# Mutating a minibinder against restriction endonuclease subunit S

Target, from a Bacteroidota restriction endonuclease subunit S: MAFVCSHNTPYEKLPEGWAWCRLGDITKTIATKPYQILQSEIEKNGDFPVISQSANYIEGFSSDETKVLKVEDFIIVFGDHTRVVKYIDFDFIVGADGVKVILPNNNLSKYLYYLILNASYKIENRGYSRHFQFLQKEFFPLPPLAEQYRIVQKIETYFSFLNTIESNL

Starting binder, 77 residues: MEKSLKLLLEQLEQFLEIRDIAYDNDDKSFSFWSFVERYYDEIINAGDKNYRDIVISFVLEFVFFFFIFDDEEEEEE

Predicted structure:
């Protein structure tokens, strides 16, 4: 039995080699408490970037090596209260509550970031509440890795084109 | 500003059109033109403070909606 996505009709029948999956099938959530510092401990300078759920890509810095979360390839940060999504491919410290750290399983690329980013725009803003549960309920179309790279290239080409158009407005 | 936003959406539509999917006349099918009209209205009604997130969402949804049929559904003949 195929899973049915409530998103769009064209996604009901996936190409050969694609699969419907949930976030929990292809990722793990990292417990953030060991890597978290207080807001008052975030500095303007330091050895390690601090990532929060705010719209600022990097919230600030800290030099507390004991709080560093090591990143092998990449992770995704999802703001449980903000629905902000960040692609992180460097070691960092967790700055605030509400940061969900999503660790991809093998055979995932930046495609995962764009999947989660797209889903984040569809989650209804419920103010300062918890939104991660809605992301966890979504079904995502997952292609083979080579196709993931092609899709990412197309997305980033379109964003480059958008930037060019915006510069000329 | 409204004229510039319309040109942006028209240029983006032309750029994306090569992956367009044939439409059914049953009115319940998702159509590219309905998609464009929806986002155009949202940008205009939002007062254009940060239309970029709206356009980004449109591009992502369009790519995921249409792109999965790109290279694997086109035959040589």
């Amino acid at each position: 039995m195929a899973f049915v996505c409530s998103h769009n009709t064209p996604y009901e029948k996936l190409p050969e080699g694609w699969a419907w999956c949930r976030l929990g099938d292809i990722t793990k959530t990292i417990a953030t408490k060991p890597y978290q510092i207080l807001q008052s401990e975030i500095e303007k300078n330091g050895d390690f970037p601090v990532i929060s759920q705010s719209a600022n890509y990097i919230e600030g810095f800290s030099s507390d090596e004991t709080k560093v979360l090591k990143v092998e390839d990449f992770i995704i940060v999802f703001g449980d209260h903000t629905r902000v999504v960040k692609y992180i491919d460097f070691d960092f410290i967790v700055g605030a509550d509400g940061v969900k750290v999503i660790l991809p399983n093998n055979n995932l690329s930046k495609y995962l970031y764009y999947l989660i980013l797209n889903a984040s725009y569809k989650i209804e803003n419920r103010g300062y509440s918890r939104h991660f549960q809605f992301l966890q309920k979504e079904f995502f179309p997952l292609p083979p890795l080579a196709e993931q790279y092609r899709i990412v290239q197309k997305i980033e080409t379109y964003f480059s084109f958008l930037n060019t158009i915006e510069s000329n407005l | 500003m409204e004229k510039s936003l319309k040109l942006l959406l028209e240029q983006l539509e032309q750029f994306l059109e090569i992956r367009d999917i044939a439409y059914d006349n049953d009115d319940k099918s998702f159509s590219f033109w309905s998609f464009v009209e929806r986002y155009y209205d949202e940008i205009i009604n939002a007062g254009d403070k940060n239309y970029r997130d709206i356009v980004i969402s449109f591009v992502l949804e369009f790519v995921f909606f249409f792109f999965i049929f790109d290279d694997e559904e086109e035959e040589e003949e």

The site was a largely hydrophobic surface on two target helices, spanning Y111 to K122 and I151 to E166. Binder helix 3 lay along it, supported by helix 1. All structures and outcomes here were computed rather than measured.

## L to I at position 12, V to I at position 59

Binder L12 grazed target F161, and binder V59 rested on target Y158 and F159. Following these mutations, the binder was predicted to bind more strongly and became the current lead. I59 kept both aromatic partners, perhaps filling the space better, but neither mutation was tried alone.

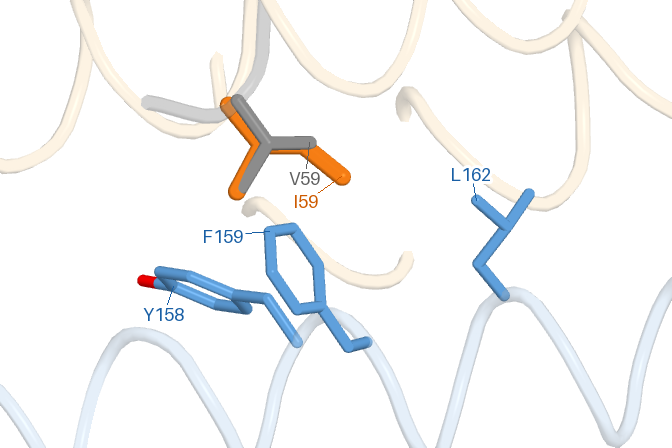
V to I at position 59, old side chain gray and new orange, with target Y158, F159 and L162 in blue. Dashes in these pictures mark polar contacts in a single prediction; the discussion ignores those that don't recur across predictions.

## R to K at position 52, V to L at position 63

Binder R52 hydrogen-bonded to target N163 and formed a salt bridge with E166, while binder V63 touched target I155 and Y158. Relative to the current lead, the pair was predicted to be highly detrimental to binding. No reliable pose emerged to explain why.

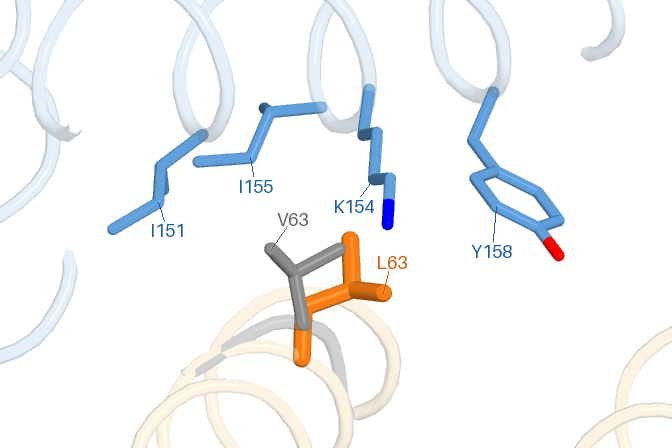
V to L at position 63, with target I151, K154, I155 and Y158.

## V to L at position 63 alone

This variant changed only binder V63, beside target I155 and Y158. According to the prediction, it was worse at holding the target, and its placement was again uncertain. Leucine may fit poorly here, and the larger loss before suggested that K52 had also hurt.

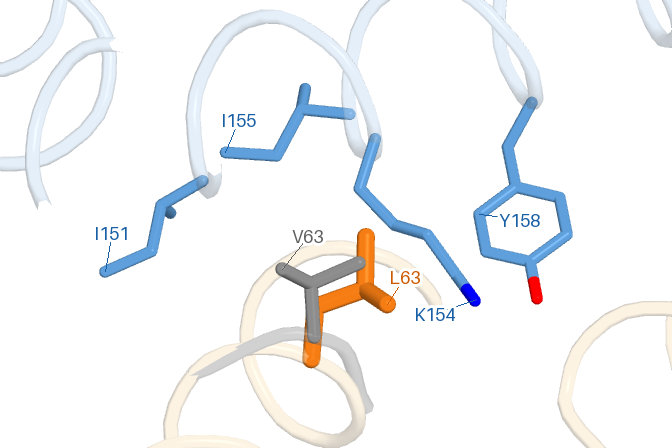
V to L at position 63, beside target I151, K154, I155 and Y158.

## V to I at position 55

Binder V55 lay against target L162. Following the mutation, predicted binding was about as strong as before, and valine stayed. Isoleucine met the same partner, its extra carbon apparently adding little.

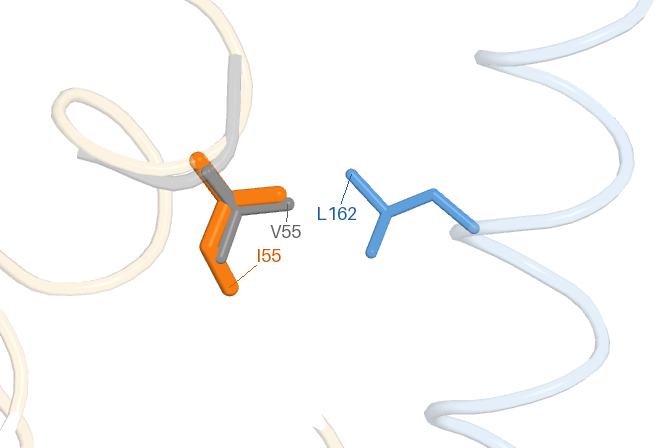
V to I at position 55, with target L162.

## F to L at position 15, L to W at position 16

Binder F15 and L16 both touched target Y158, and F15 also reached target F161. The mutations were expected to be detrimental to binding. Neither replacement kept a steady contact, which probably weakened the support from helix 1.

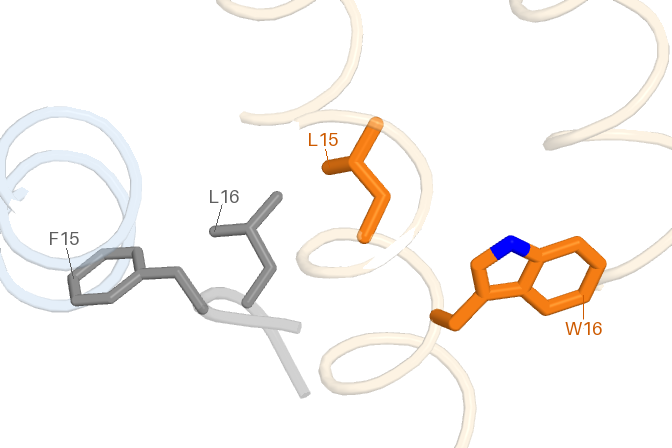
F to L at position 15 and L to W at position 16, with the old binder overlaid on the new pose.

## L to I at position 60

Binder L60 sat between the target helices, against Y114, L117, N118, I155 and F159. According to the prediction, isoleucine made the binder better at holding the target, and it was kept. I60 retained all but L117, while binder S57 and E61 gained hydrogen bonds to target N118. Branching nearer the backbone may have let these polar neighbours settle closer.

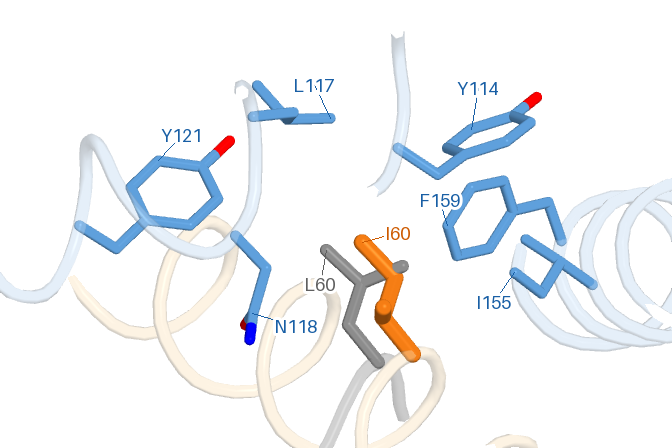
L to I at position 60, with target Y114, L117, N118, Y121, I155 and F159.

## L to I at position 8, F to Q at position 35, F to W at position 67

Binder L8 touched target I165 and L169, F35 met target N8, and F67 lay among target W18, E147, R150, I151 and K154. Following these mutations, modelled binding was weaker. W67 gained a hydrogen bond to target E147, but the pose shifted and Q35 only grazed target A2. No single cause could be isolated.

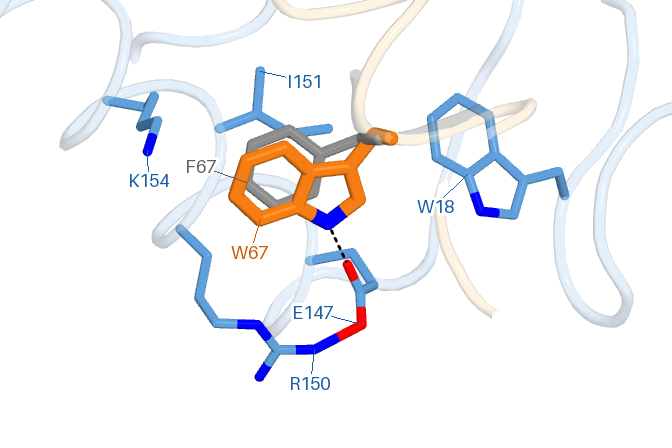
F to W at position 67, with target W18, E147, R150, I151 and K154.

## M to R at position 1, F to L at position 69

Binder M1 had no steady partner, and F69 leaned on target Y11. The pair was predicted to harm binding. R1 stayed free and L69 still met target Y11, so losing ring-to-ring packing was one possible cause.

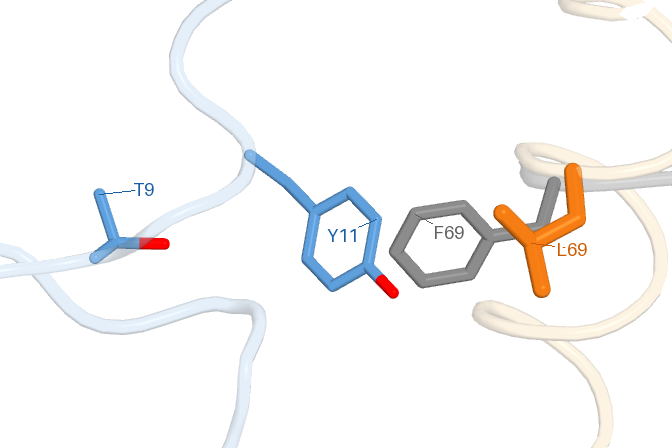
F to L at position 69, with target T9 and Y11.

## I to S at position 56

Binder I56 lay against target Y121 and F159. According to the prediction, serine made the binder worse at holding the target. It reached both rings, but a small polar side chain probably covered them poorly.

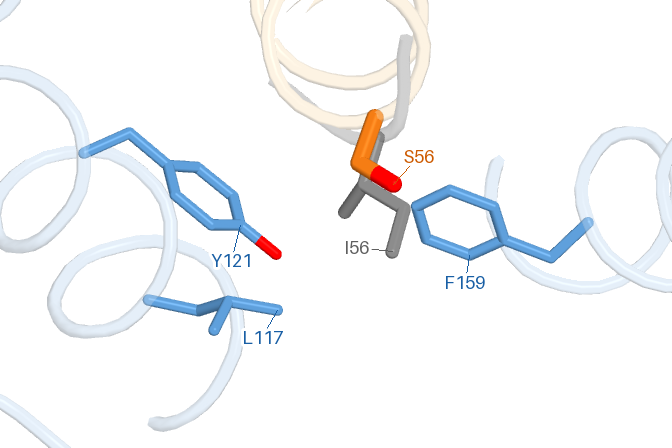
I to S at position 56, with target L117, Y121 and F159.

## F to W at position 15, R to H at position 52

Binder F15 touched target Y158 and F161, while R52 bonded to target N163 and E166. Following the mutations, the binder was predicted to bind more weakly. In a shifted pose, W15 kept both partners, but the shorter H52 lost the hydrogen bond and salt bridge, a plausible but unisolated cause.

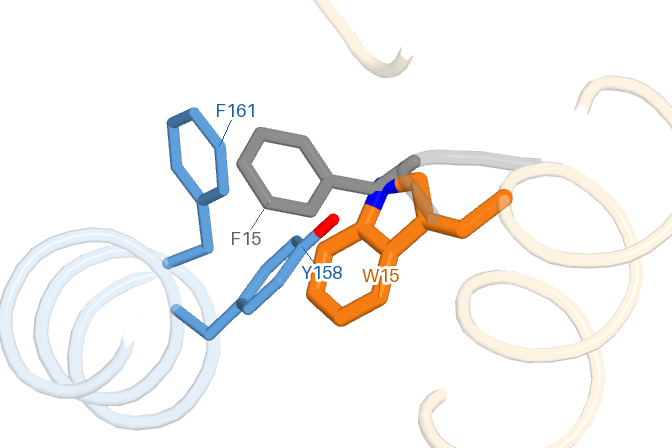
F to W at position 15, with target Y158 and F161.

## L to N at position 16, R to I at position 38, F to M at position 64

Binder L16 touched target Y158, R38 hydrogen-bonded to the backbone of target H7, and F64 nestled among target F3, V4, Y111, L115 and I151. The set was computed to be detrimental to binding. The pose moved, N16 and I38 lost steady contact, and M64 kept only target Y111 and L115 while adding Y114 and I155. Any of these could have contributed.

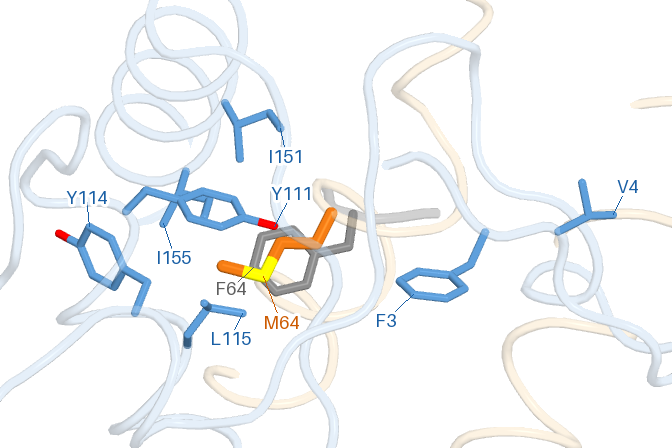
F to M at position 64, with target F3, V4, Y111, Y114, L115, I151 and I155.

## S to E at position 57

Binder S57 touched target Y121 and hydrogen-bonded to target N118 and K122. According to the prediction, glutamate improved the hold, giving a new lead. E57 kept the tyrosine contact but neither bond, so its contacts did not explain the gain. Attraction to nearby target K122, or added packing by binder F64 and I68, may have helped.

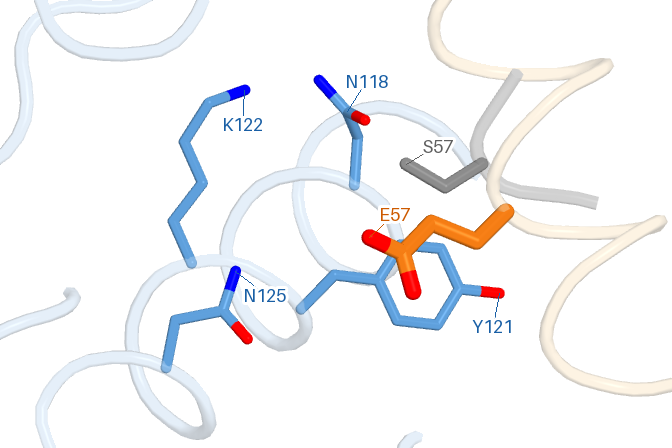
S to E at position 57, with target N118, Y121, K122 and N125.

## L to Y at position 5, E to D at position 61

Binder L5 had no steady target contact, and E61 brushed target N118. Following these mutations, predicted binding was far weaker. The pose shifted and Y5 remained off the target. D61 gained a hydrogen bond to target N118 and a salt bridge with K122, which did not rescue the variant.

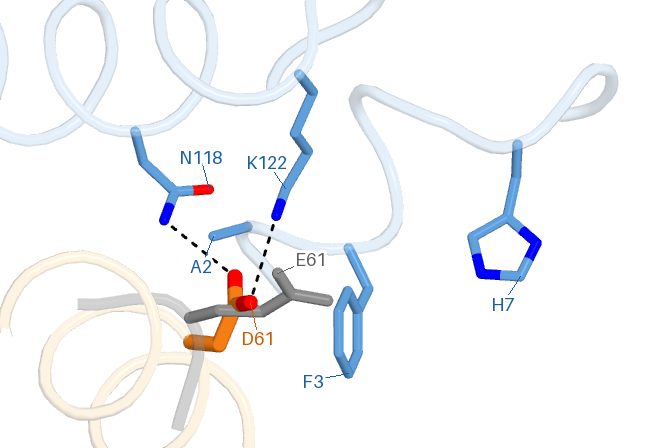
E to D at position 61, with target A2, F3, H7, N118 and K122.

## L to Y at position 5 alone

Only binder L5, outside the interface, changed here. Relative to the current lead, tyrosine was predicted to be highly detrimental to binding, so the previous loss need not have involved D61. Y5 found no target partner, and its bulk may have disturbed the binder's own helix packing.

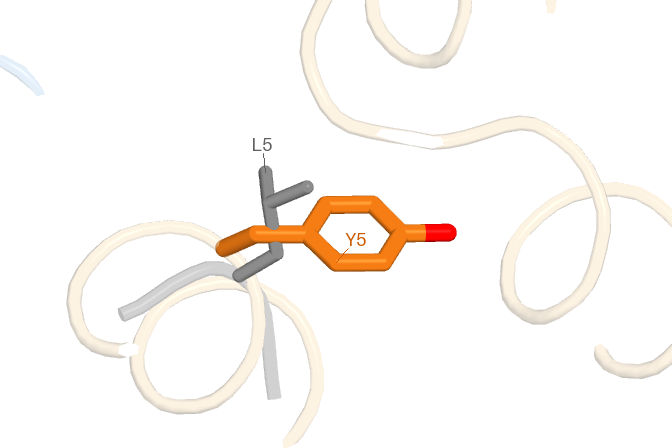
L to Y at position 5, with no target residue close enough to draw.

## F to M at position 15, S to I at position 31

Binder F15 touched target Y158, F161 and I165, while S31 had no steady partner. According to the prediction, the pair made the binder better at holding the target, and both were kept. M15 retained target Y158 and F161, and I31 grazed target P10. Methionine's flexibility or isoleucine's added hydrophobic surface could have been responsible.

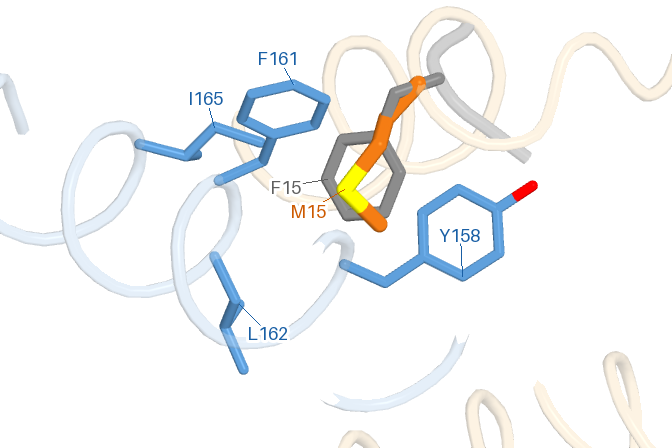
F to M at position 15, with target Y158, F161, L162 and I165.

## S to P at position 4, A to R at position 22, F to A at position 67

Binder S4 brushed target L169, A22 lacked a partner, and F67 touched target W18, E147, R150, I151 and K154. Following the mutations, modelled binding was stronger, and all three were carried forward. P4 and R22 added no contacts, and A67 kept only target W18 and I151. Binder I31 and E61 gained contacts with the target's N-terminus, so less bulk at position 67 may have let the binder reseat, though this was not isolated.

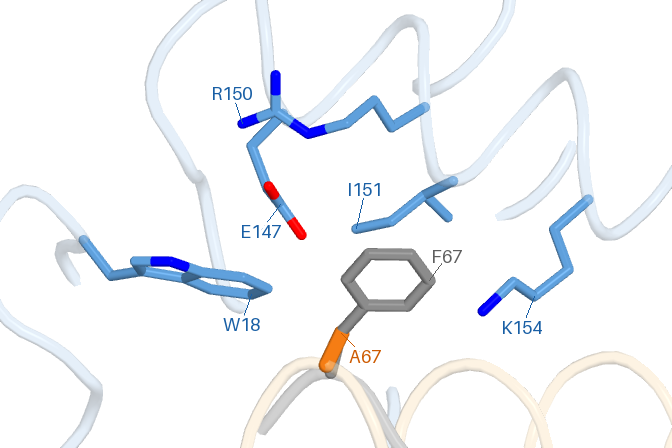
F to A at position 67, with target W18, E147, R150, I151 and K154.

## I to E at position 18, V to A at position 63

Binder I18 sat in a loop without steady target contact, while V63 touched target I151, K154, I155 and Y158. The pair was expected to be severely detrimental to binding. A63 lost target I151 and Y158, probably leaving a gap. E18 found no partner but may have unsettled the binder's fold.

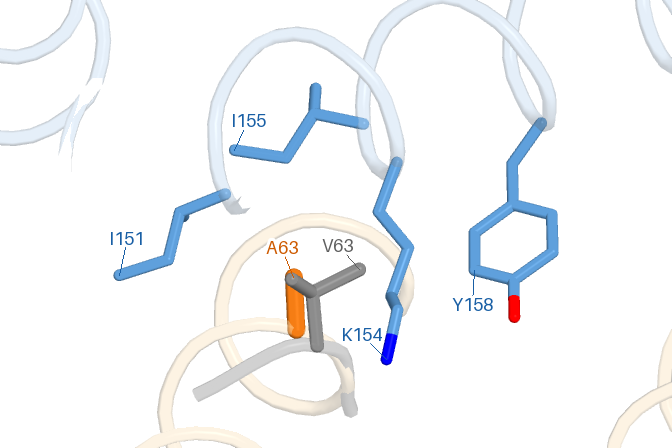
V to A at position 63, with target I151, K154, I155 and Y158.

## The final design

The best design was the variant that added P4, R22 and A67: MEKPLKLLLEQIEQMLEIRDIRYDNDDKSFIFWSFVERYYDEIINAGDKNYRDIVIEFIIEFVFFFAIFDDEEEEEE

It also carried I12, M15, I31, E57, I59 and I60. It was predicted to bind far better than the start, through a confidently modelled interface.

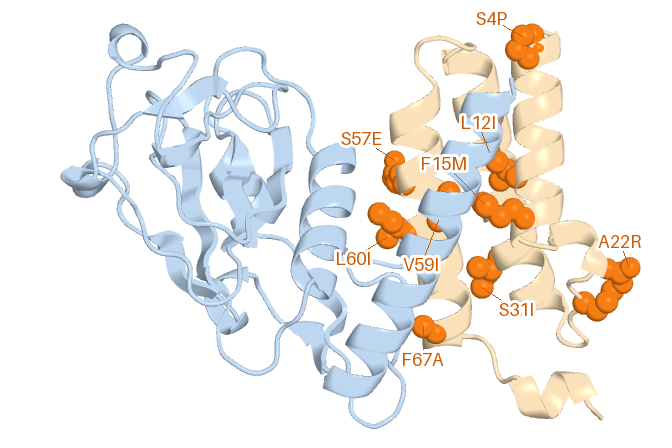
The final complex, target pale blue and binder pale orange, with side chains that differ from the start as orange spheres.

## What this target wants

The predictions favored a closely fitted hydrophobic face on binder helix 3: isoleucines at positions 56, 59 and 60 around target F159, valine or isoleucine at 55, and valine at 63. Aromatic F64 and F69 stayed, though their replacements were tried only in combination. On helix 1, the best design covered target Y158 with M15 and L16.

At the polar rim, the predictions favored binder R52 reaching target N163 and E166, and glutamate at position 57. Binder E61 ended up bonded to target N118, K122 and the N-terminal backbone.

They disfavored serine at binder position 56, leucine at 63 and tyrosine at 5, even though the last lay outside the interface. Bulk at position 67 appeared dispensable, and an extra hydrogen bond did not guarantee stronger predicted binding.